Researcher: A phenylalanine on a strand of the target sits amid the nanobody's contacts, with a tyrosine and an arginine nearby. The target is a putative Hsp90 co-chaperone (Tebp) from Strongyloidea, possibly just one domain of it.

The target sequence is: MAVRQPPVTWAQRESFLYVTIEIDDVTVEDLTADSSKLHFKGTSHTEVYEATLEFFDEIVGSEMKRTPTNTRVIELNIPKKDAKWWPRLLKEKGKGFRLPSMGRLRKIGA

The starting nanobody is: QVQLVESGGGLVQAGGSLRLSCVVSGSIPRNYVMGWYRQAPGKQRELVAAINDLDLTVYVDSVKGRFTISKDNAKKTVYLQMNSLKPEDTADYFCNLEYAFRPEDEVWGQGTQVTVSS

Predicted starting complex, target first:
Amino acid sequence: MAVRQPPVTWAQRESFLYVTIEIDDVTVEDLTADSSKLHFKGTSHTEVYEATLEFFDEIVGSEMKRTPTNTRVIELNIPKKDAKWWPRLLKEKGKGFRLPSMGRLRKIGA
Amino acid sequence: QVQLVESGGGLVQAGGSLRLSCVVSGSIPRNYVMGWYRQAPGKQRELVAAINDLDLTVYVDSVKGRFTISKDNAKKTVYLQMNSLKPEDTADYFCNLEYAFRPEDEVWGQGTQVTVSS
């Protein structure tokens, strides 16, 4: 029973993160956030997926919301603790694990 | 095309209150962020508060506890309630609309001046 890392995409605004866990038809077993991390565990088509995302900076995890549309993936809206543009999603620089980025633009020169 | 019209600025004494309004004309897509920015003379425009389509809010530290952003979907209006105003809150206040996934499609209002006298 191998545990897989889910595909994750993201975008940002100065004030919010938008994180998508790209797993179709998932049964969510854990989806929790604190001031710096998001933990996800779920099952899709007999495959177990688990990830812990340690963010670049603080978030307001208690205010995280899942988009209420009938999407087949998990779309998360997460307020940043301090509104600023992040150079990357995760605290650790580089790709310690595979996170496809949707390349959502930060404001340059604003 | 979407347009933003701000109102509610003016002159107020320190400790006073103002309520800014931003009326949106046109169609508002999903996954939006609306915000209030301000710009004092000789300074860069800075975020004050933001609200998204799920009613999540963010505030800059200098206004937390004093300012409240809210919206009325039926009136297509975003508000900034500004209490306990200080002279350093003096600025032009601008309403902004952005989309989470299309940042180049942002819209700005014309601005409304807030002056806080000591």

Modeller: That residue is the target's Phe16, numbering each chain sequentially rather than by an antibody scheme. Every structure here, and every verdict on binding, is computed rather than measured. Each round edits the incumbent, the best nanobody so far.

Researcher: The first round changes the nanobody's CDR3: Glu98 to Trp, Ala100 to Gln and Pro103 to Lys. The old residues rest against the target's Arg13, Tyr18 and Leu105, respectively. Is this variant a stronger binder than the starting design?

Modeller: No, it is predicted to be far weaker. No reliable pose emerges, and the blame cannot be divided among the edits.

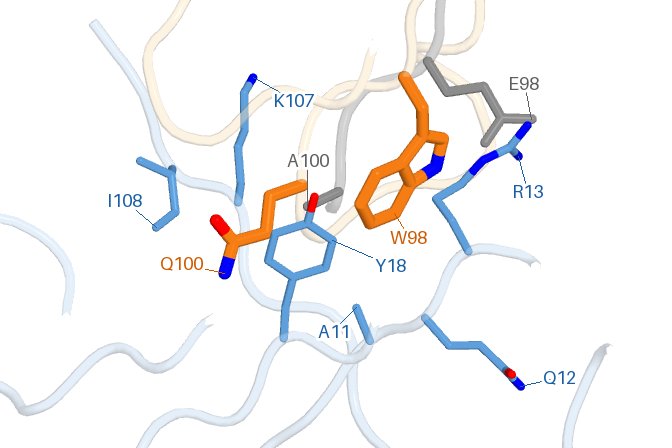
Glu98 to Trp and Ala100 to Gln, with old side chains gray, new ones orange and target residues, including Arg13 and Tyr18, blue. These views use one predicted model apiece and draw its polar contacts as dashes; some don't hold up in repeat predictions, and the text doesn't count them.

Researcher: Would Glu98 to Lys alone, beside the target's Arg13, hurt the nanobody's grip?

Modeller: Yes, predicted binding falls sharply. The complex becomes uncertain, plausibly because a positive charge now faces the arginine.

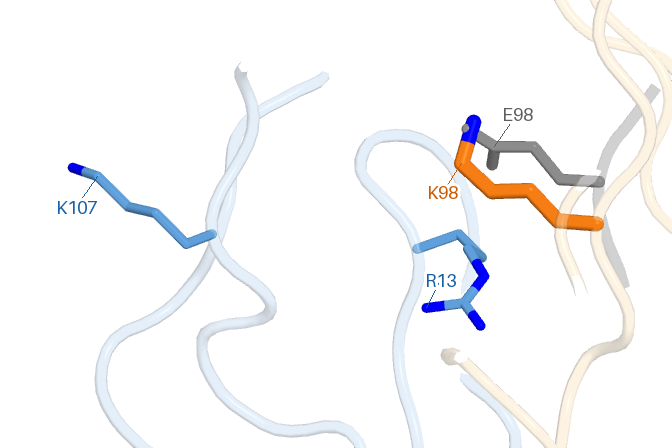
Glu98 to Lys, with target Arg13 and Lys107.

Researcher: In CDR2, take Leu54 to Tyr, Leu56 to Ser and Val58 to Ser. Leu54 contacts the target's Lys65, Pro68 and Asn77, while the other two cover its Phe16 and Pro79. Might this bind more poorly?

Modeller: Yes, much poorer binding is expected. There is no convincing pose. Losing nonpolar cover could explain it, though no edit is isolated.

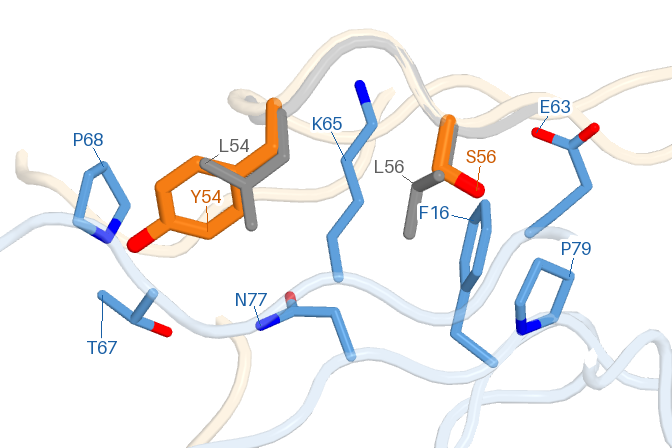
Leu54 to Tyr and Leu56 to Ser, laid onto the earlier pose, with target Phe16, Lys65, Pro68 and Pro79.

Researcher: Leu56 nestles among the target's Phe16, Glu63, Lys65, Asn77 and Pro79. Does Leu56 to Phe give a stronger binder?

Modeller: No, a far weaker one in the prediction. The nanobody finds no dependable placement, suggesting that this niche cannot take a rigid ring.

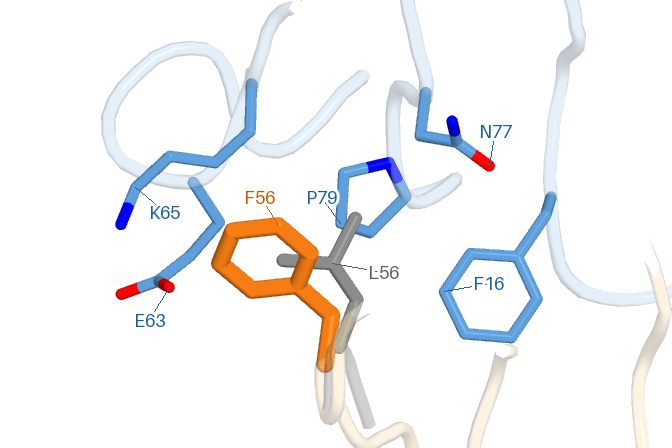
Leu56 to Phe, with target Phe16, Lys65, Asn77 and Pro79.

Researcher: Glu106 in CDR3 forms a salt bridge with the target's Lys107. Would Glu106 to Gln hurt the grip?

Modeller: No, it is predicted to improve it, and this becomes the incumbent. Gln106 lies against the target's Ile108 instead. An exposed salt bridge often gains little, and a neutral amide may sit more easily beside a nonpolar group.

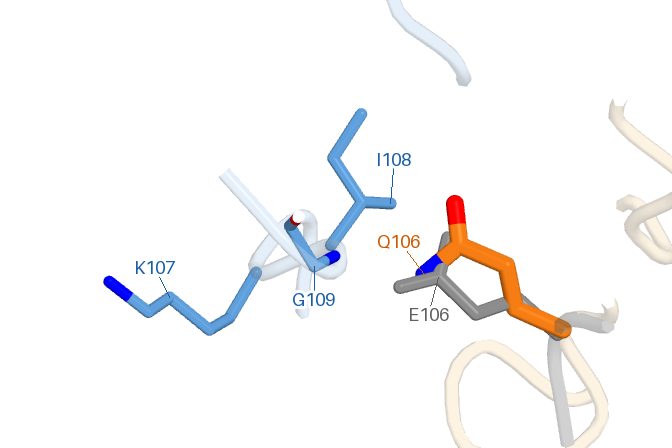
Glu106 to Gln, with target Lys107 and Ile108.

Researcher: Might Gln106 to Asp, at that contact with the target's Ile108, bind more poorly?

Modeller: Yes, far poorer binding is expected. Asp106 only grazes the target's Arg13. The nanobody's Tyr99 gains a backbone hydrogen bond to Arg13, and its Pro103 shifts from target Leu105 to Arg104. A short, charged side chain seems unable to replace glutamine's packing.

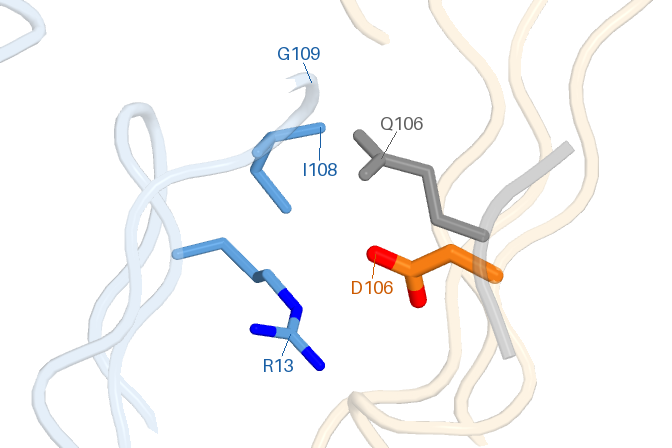
Gln106 to Asp, with target Arg13 and Ile108.

Researcher: Val33 in CDR1 leans on the target's Phe16. Is the Val33 to Leu variant stronger than the incumbent?

Modeller: No, it is modelled as much weaker. No trustworthy pose remains. Leucine branches farther from the backbone than valine, a shape that may fit badly here.

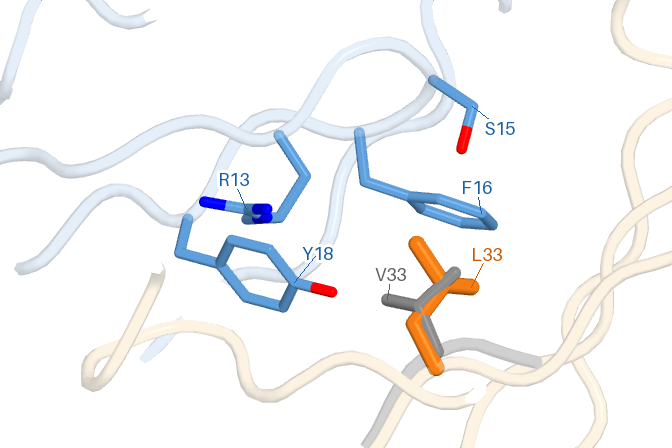
Val33 to Leu, with target Phe16 and Tyr18.

Researcher: Would Ala100 to Pro, where CDR3 meets the target's Tyr18, hurt the grip?

Modeller: No, predicted binding improves, so the edit is kept. Pro100 touches both Arg13 and Tyr18. The nanobody also gains a salt bridge from Arg30 to target Glu75, a contact from Leu47 to Glu14, and a restored hydrogen bond from Asn52 to Tyr18. Proline may stiffen the loop in a useful shape.

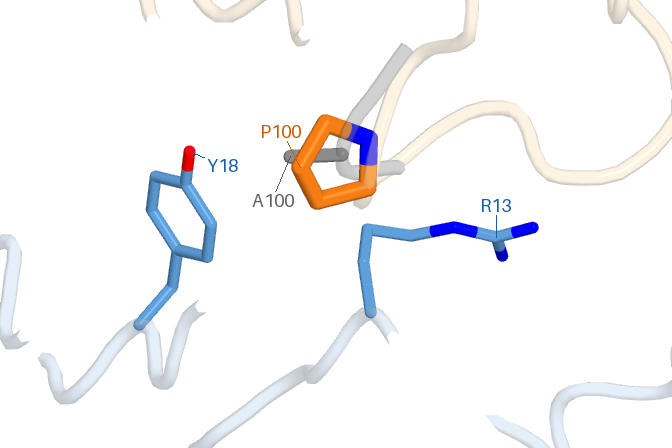
Ala100 to Pro, with target Arg13 and Tyr18.

Researcher: The nanobody's Glu98 now forms a salt bridge with the target's Arg13. Might Glu98 to Lys bind more poorly in this setting?

Modeller: Yes, much poorer binding is expected again. The pose is unresolved, consistent with attraction turning into repulsion.

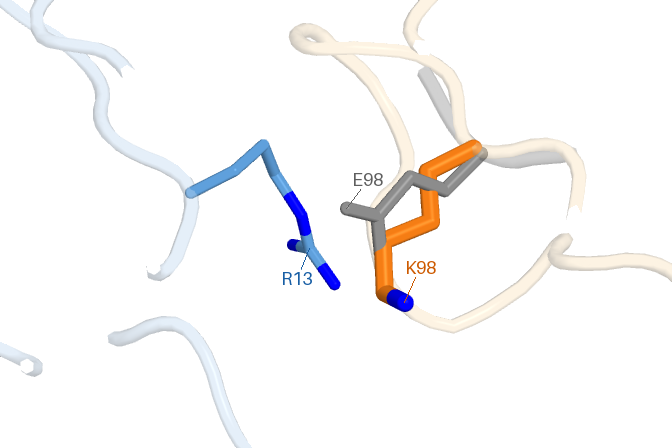
Glu98 to Lys, laid onto the earlier pose, with target Arg13.

Researcher: Consider Tyr32 to Met, Thr57 to Val and Val58 to Gly. Tyr32 brushes the target's Tyr18, Thr57 brushes Phe16 and Pro79, and Val58 sits firmly on Ser15, Phe16 and Pro79. Is this stronger?

Modeller: No, it is predicted to be weaker. Met32 makes no lasting contact, while Val57 and Gly58 only skim the target. The nanobody's Ala50 settles onto Phe16, but its Arg30 loses the salt bridge. Removing the side chain at 58 is a plausible but unisolated cause.

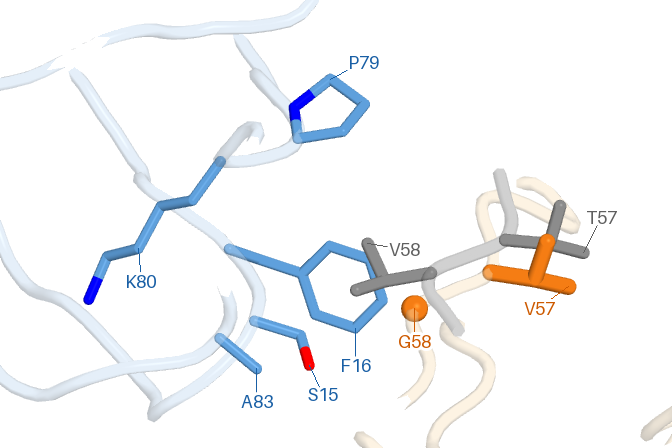
Val58 to Gly and Thr57 to Val, with target Ser15, Phe16 and Pro79.

Researcher: Asn52 in CDR2 touches the target's Phe16 and hydrogen bonds to its Tyr18 and Asn77. Would Asn52 to His hurt the grip?

Modeller: Yes, it should weaken predicted binding greatly. His52 touches the same residues but hydrogen bonds only to Asn77, and the nanobody's Pro100 leaves Arg13. The ring probably cannot reproduce the small amide's bonding geometry.

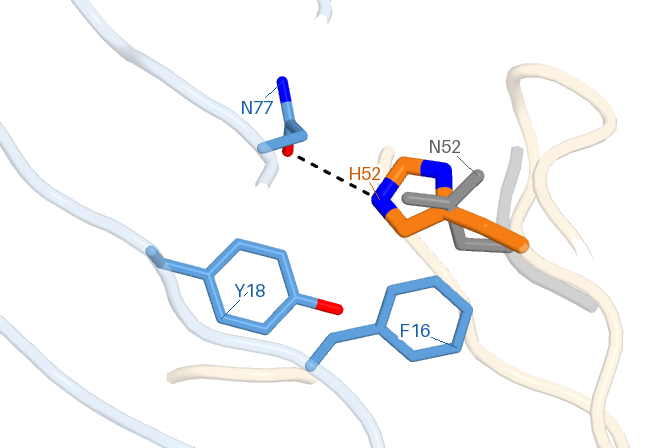
Asn52 to His, with target Phe16, Tyr18 and Asn77.

Researcher: Pro100 rests on the target's Arg13 and Tyr18. Might Pro100 to Phe bind more poorly?

Modeller: Yes, far poorer binding is expected. Phe100 spreads across the target's Ala11 to Arg13 and Phe16 to Tyr18, and both it and Tyr99 make backbone hydrogen bonds to Arg13. Yet the nanobody loses Arg30's salt bridge, Asn52's bond to Tyr18 and Pro103's contact with Leu105. The bulk seems to gain local contact by disturbing the wider fit.

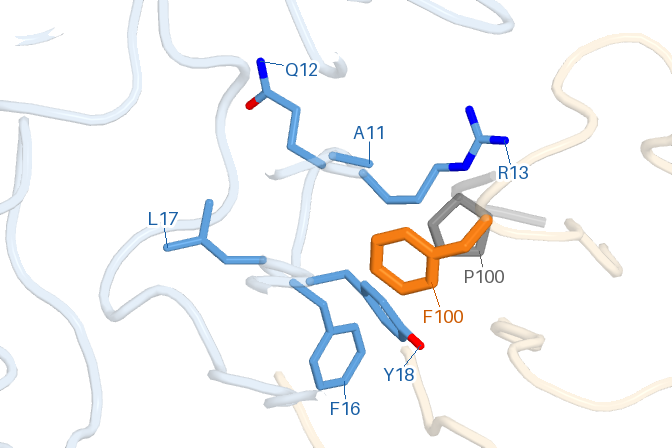
Pro100 to Phe, with target Ala11, Arg13, Phe16 and Tyr18.

Researcher: Phe101 in CDR3 lies against the target's Ala11 and Tyr18. Does Phe101 to Ile make a stronger binder?

Modeller: No, a much weaker one is predicted. No credible pose is found, so this surface may need a flat aromatic ring, not merely a greasy side chain.

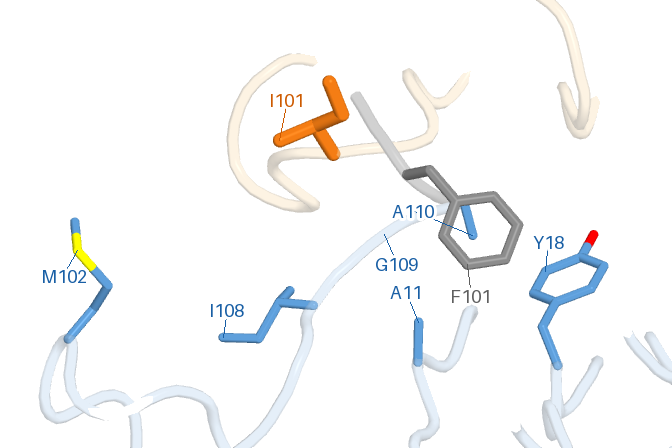
Phe101 to Ile, with target Ala11 and Tyr18.

Researcher: Would Leu56 to Ile, in the niche between the target's Phe16 and Glu63, hurt the grip?

Modeller: Yes, modelled binding weakens. Ile56 keeps leucine's contacts except Glu63, while the nanobody's Leu47 and Pro103 lose theirs with Glu14 and Leu105. With phenylalanine also disfavored, leucine's particular shape appears to matter.

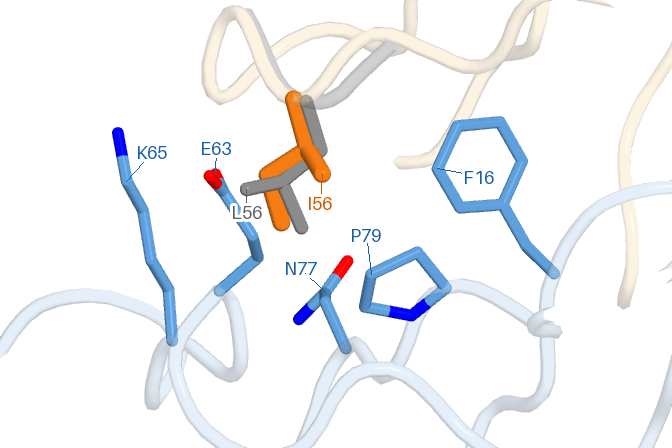
Leu56 to Ile, with target Phe16, Glu63, Lys65, Asn77 and Pro79.

Researcher: Arg30 in CDR1 pairs with the target's Glu75. Might Arg30 to Leu bind more poorly?

Modeller: Yes, much poorer binding is expected. Leu30 makes no steady contact, and Pro103 comes off the target's Leu105. Arginine's reach and charge probably secure this edge.

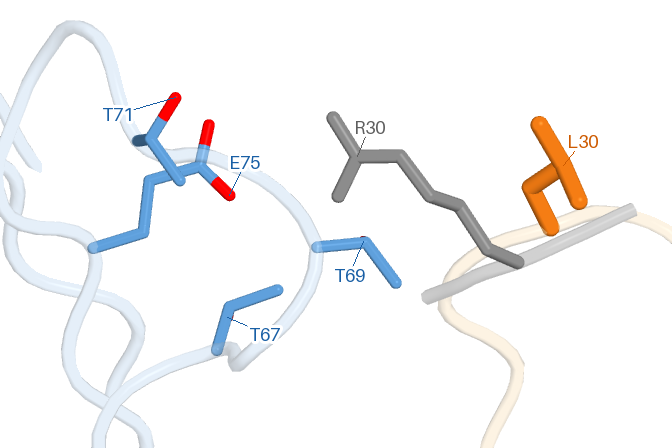
Arg30 to Leu, with target Thr69 and Glu75.

Researcher: Tyr99 in CDR3 only brushes the target's Arg13. Is the Tyr99 to His variant stronger?

Modeller: No, it is predicted to be far weaker. His99 brushes Arg13 too, but Arg30's salt bridge to the target disappears. The local contacts do not explain this; tyrosine may support the loop's shape.

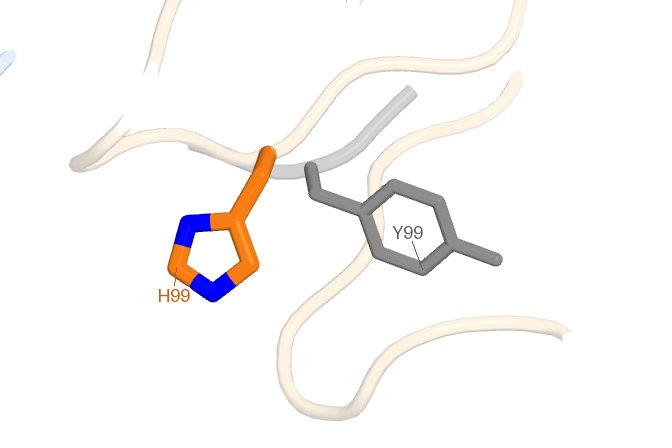
Tyr99 to His, with no target residue close enough to be drawn.

Researcher: Ala50 in CDR2 lightly touches the target's Ser15 and Phe16. Would Ala50 to Trp hurt the grip?

Modeller: Yes, severely, according to the prediction. The complex has no reliable arrangement, probably because the gap is too small for tryptophan.

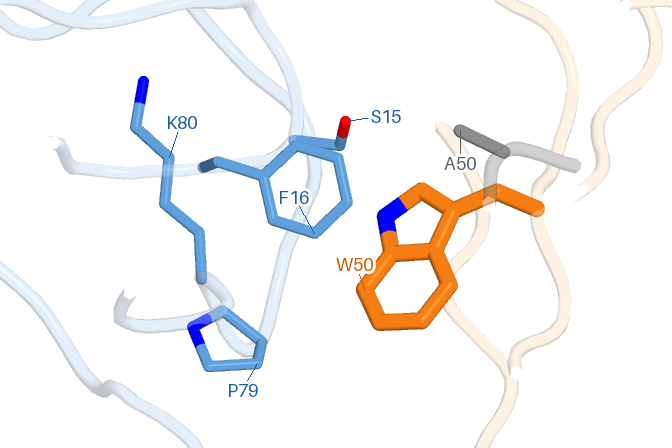
Ala50 to Trp, with target Ser15 and Phe16.

Researcher: Take Ile28 to Val, Val33 to Ile and Glu104 to Asp. Only Val33 has steady contacts, with the target's Phe16 and Tyr18. Might this bind more poorly?

Modeller: No, it is expected to bind better and becomes the incumbent. Ile33 keeps both contacts and adds Arg13. Val28 and Asp104 make no steady contact, and Pro103 loses the target's Leu105. Unlike leucine, isoleucine extends valine while preserving its branching near the backbone. That could explain the gain, but the edits are not separated.

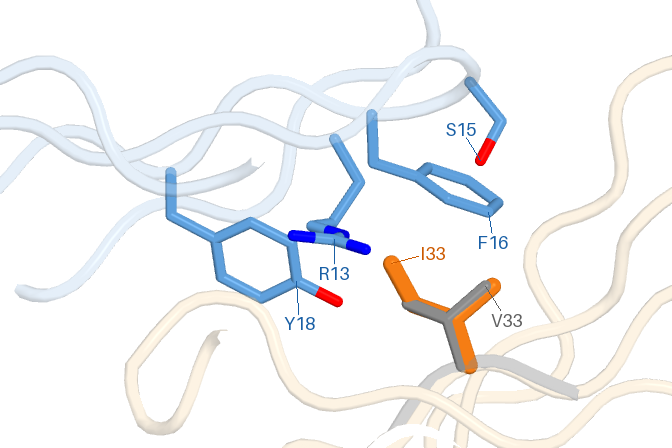
Val33 to Ile, with target Arg13, Phe16 and Tyr18.

Researcher: Which design comes out best overall?

Modeller: That one, which carries Ile28 to Val, Val33 to Ile, Ala100 to Pro, Glu104 to Asp and Glu106 to Gln. Its interface is confidently modelled, and its predicted binding is far better than the starting design's.

Its sequence is: QVQLVESGGGLVQAGGSLRLSCVVSGSVPRNYIMGWYRQAPGKQRELVAAINDLDLTVYVDSVKGRFTISKDNAKKTVYLQMNSLKPEDTADYFCNLEYPFRPDDQVWGQGTQVTVSS

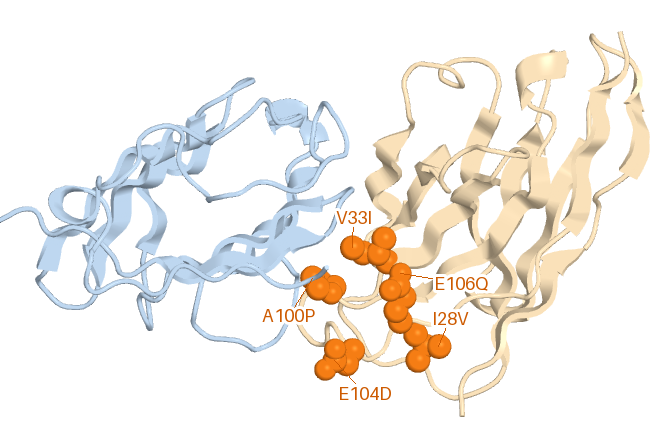
The final complex, with the target pale blue, the nanobody pale orange and side chains that differ from the start as orange spheres.

Researcher: What does this target want from a binder?

Modeller: The predictions favor closely fitted cover over the target's Phe16 and Tyr18: isoleucine or valine at binder position 33, leucine at 56, compact proline at 100 and an aromatic ring at 101. The binder's Leu54 and Val58 extend that cover toward Pro68 and Pro79, though neither is edited alone.

They also favor matched polar partners: the binder's Asn52 bonding to target Tyr18 and Asn77, its Arg30 facing Glu75, and its Glu98 facing Arg13. Tyrosine at 99 and neutral glutamine at 106 are preferred, although neither holds a firm contact in the final model.

They disfavor a positive charge at binder position 98, an acid at 106, bulky rings at 50, 52, 56 or 100, and the wrong branching at 33 or 56.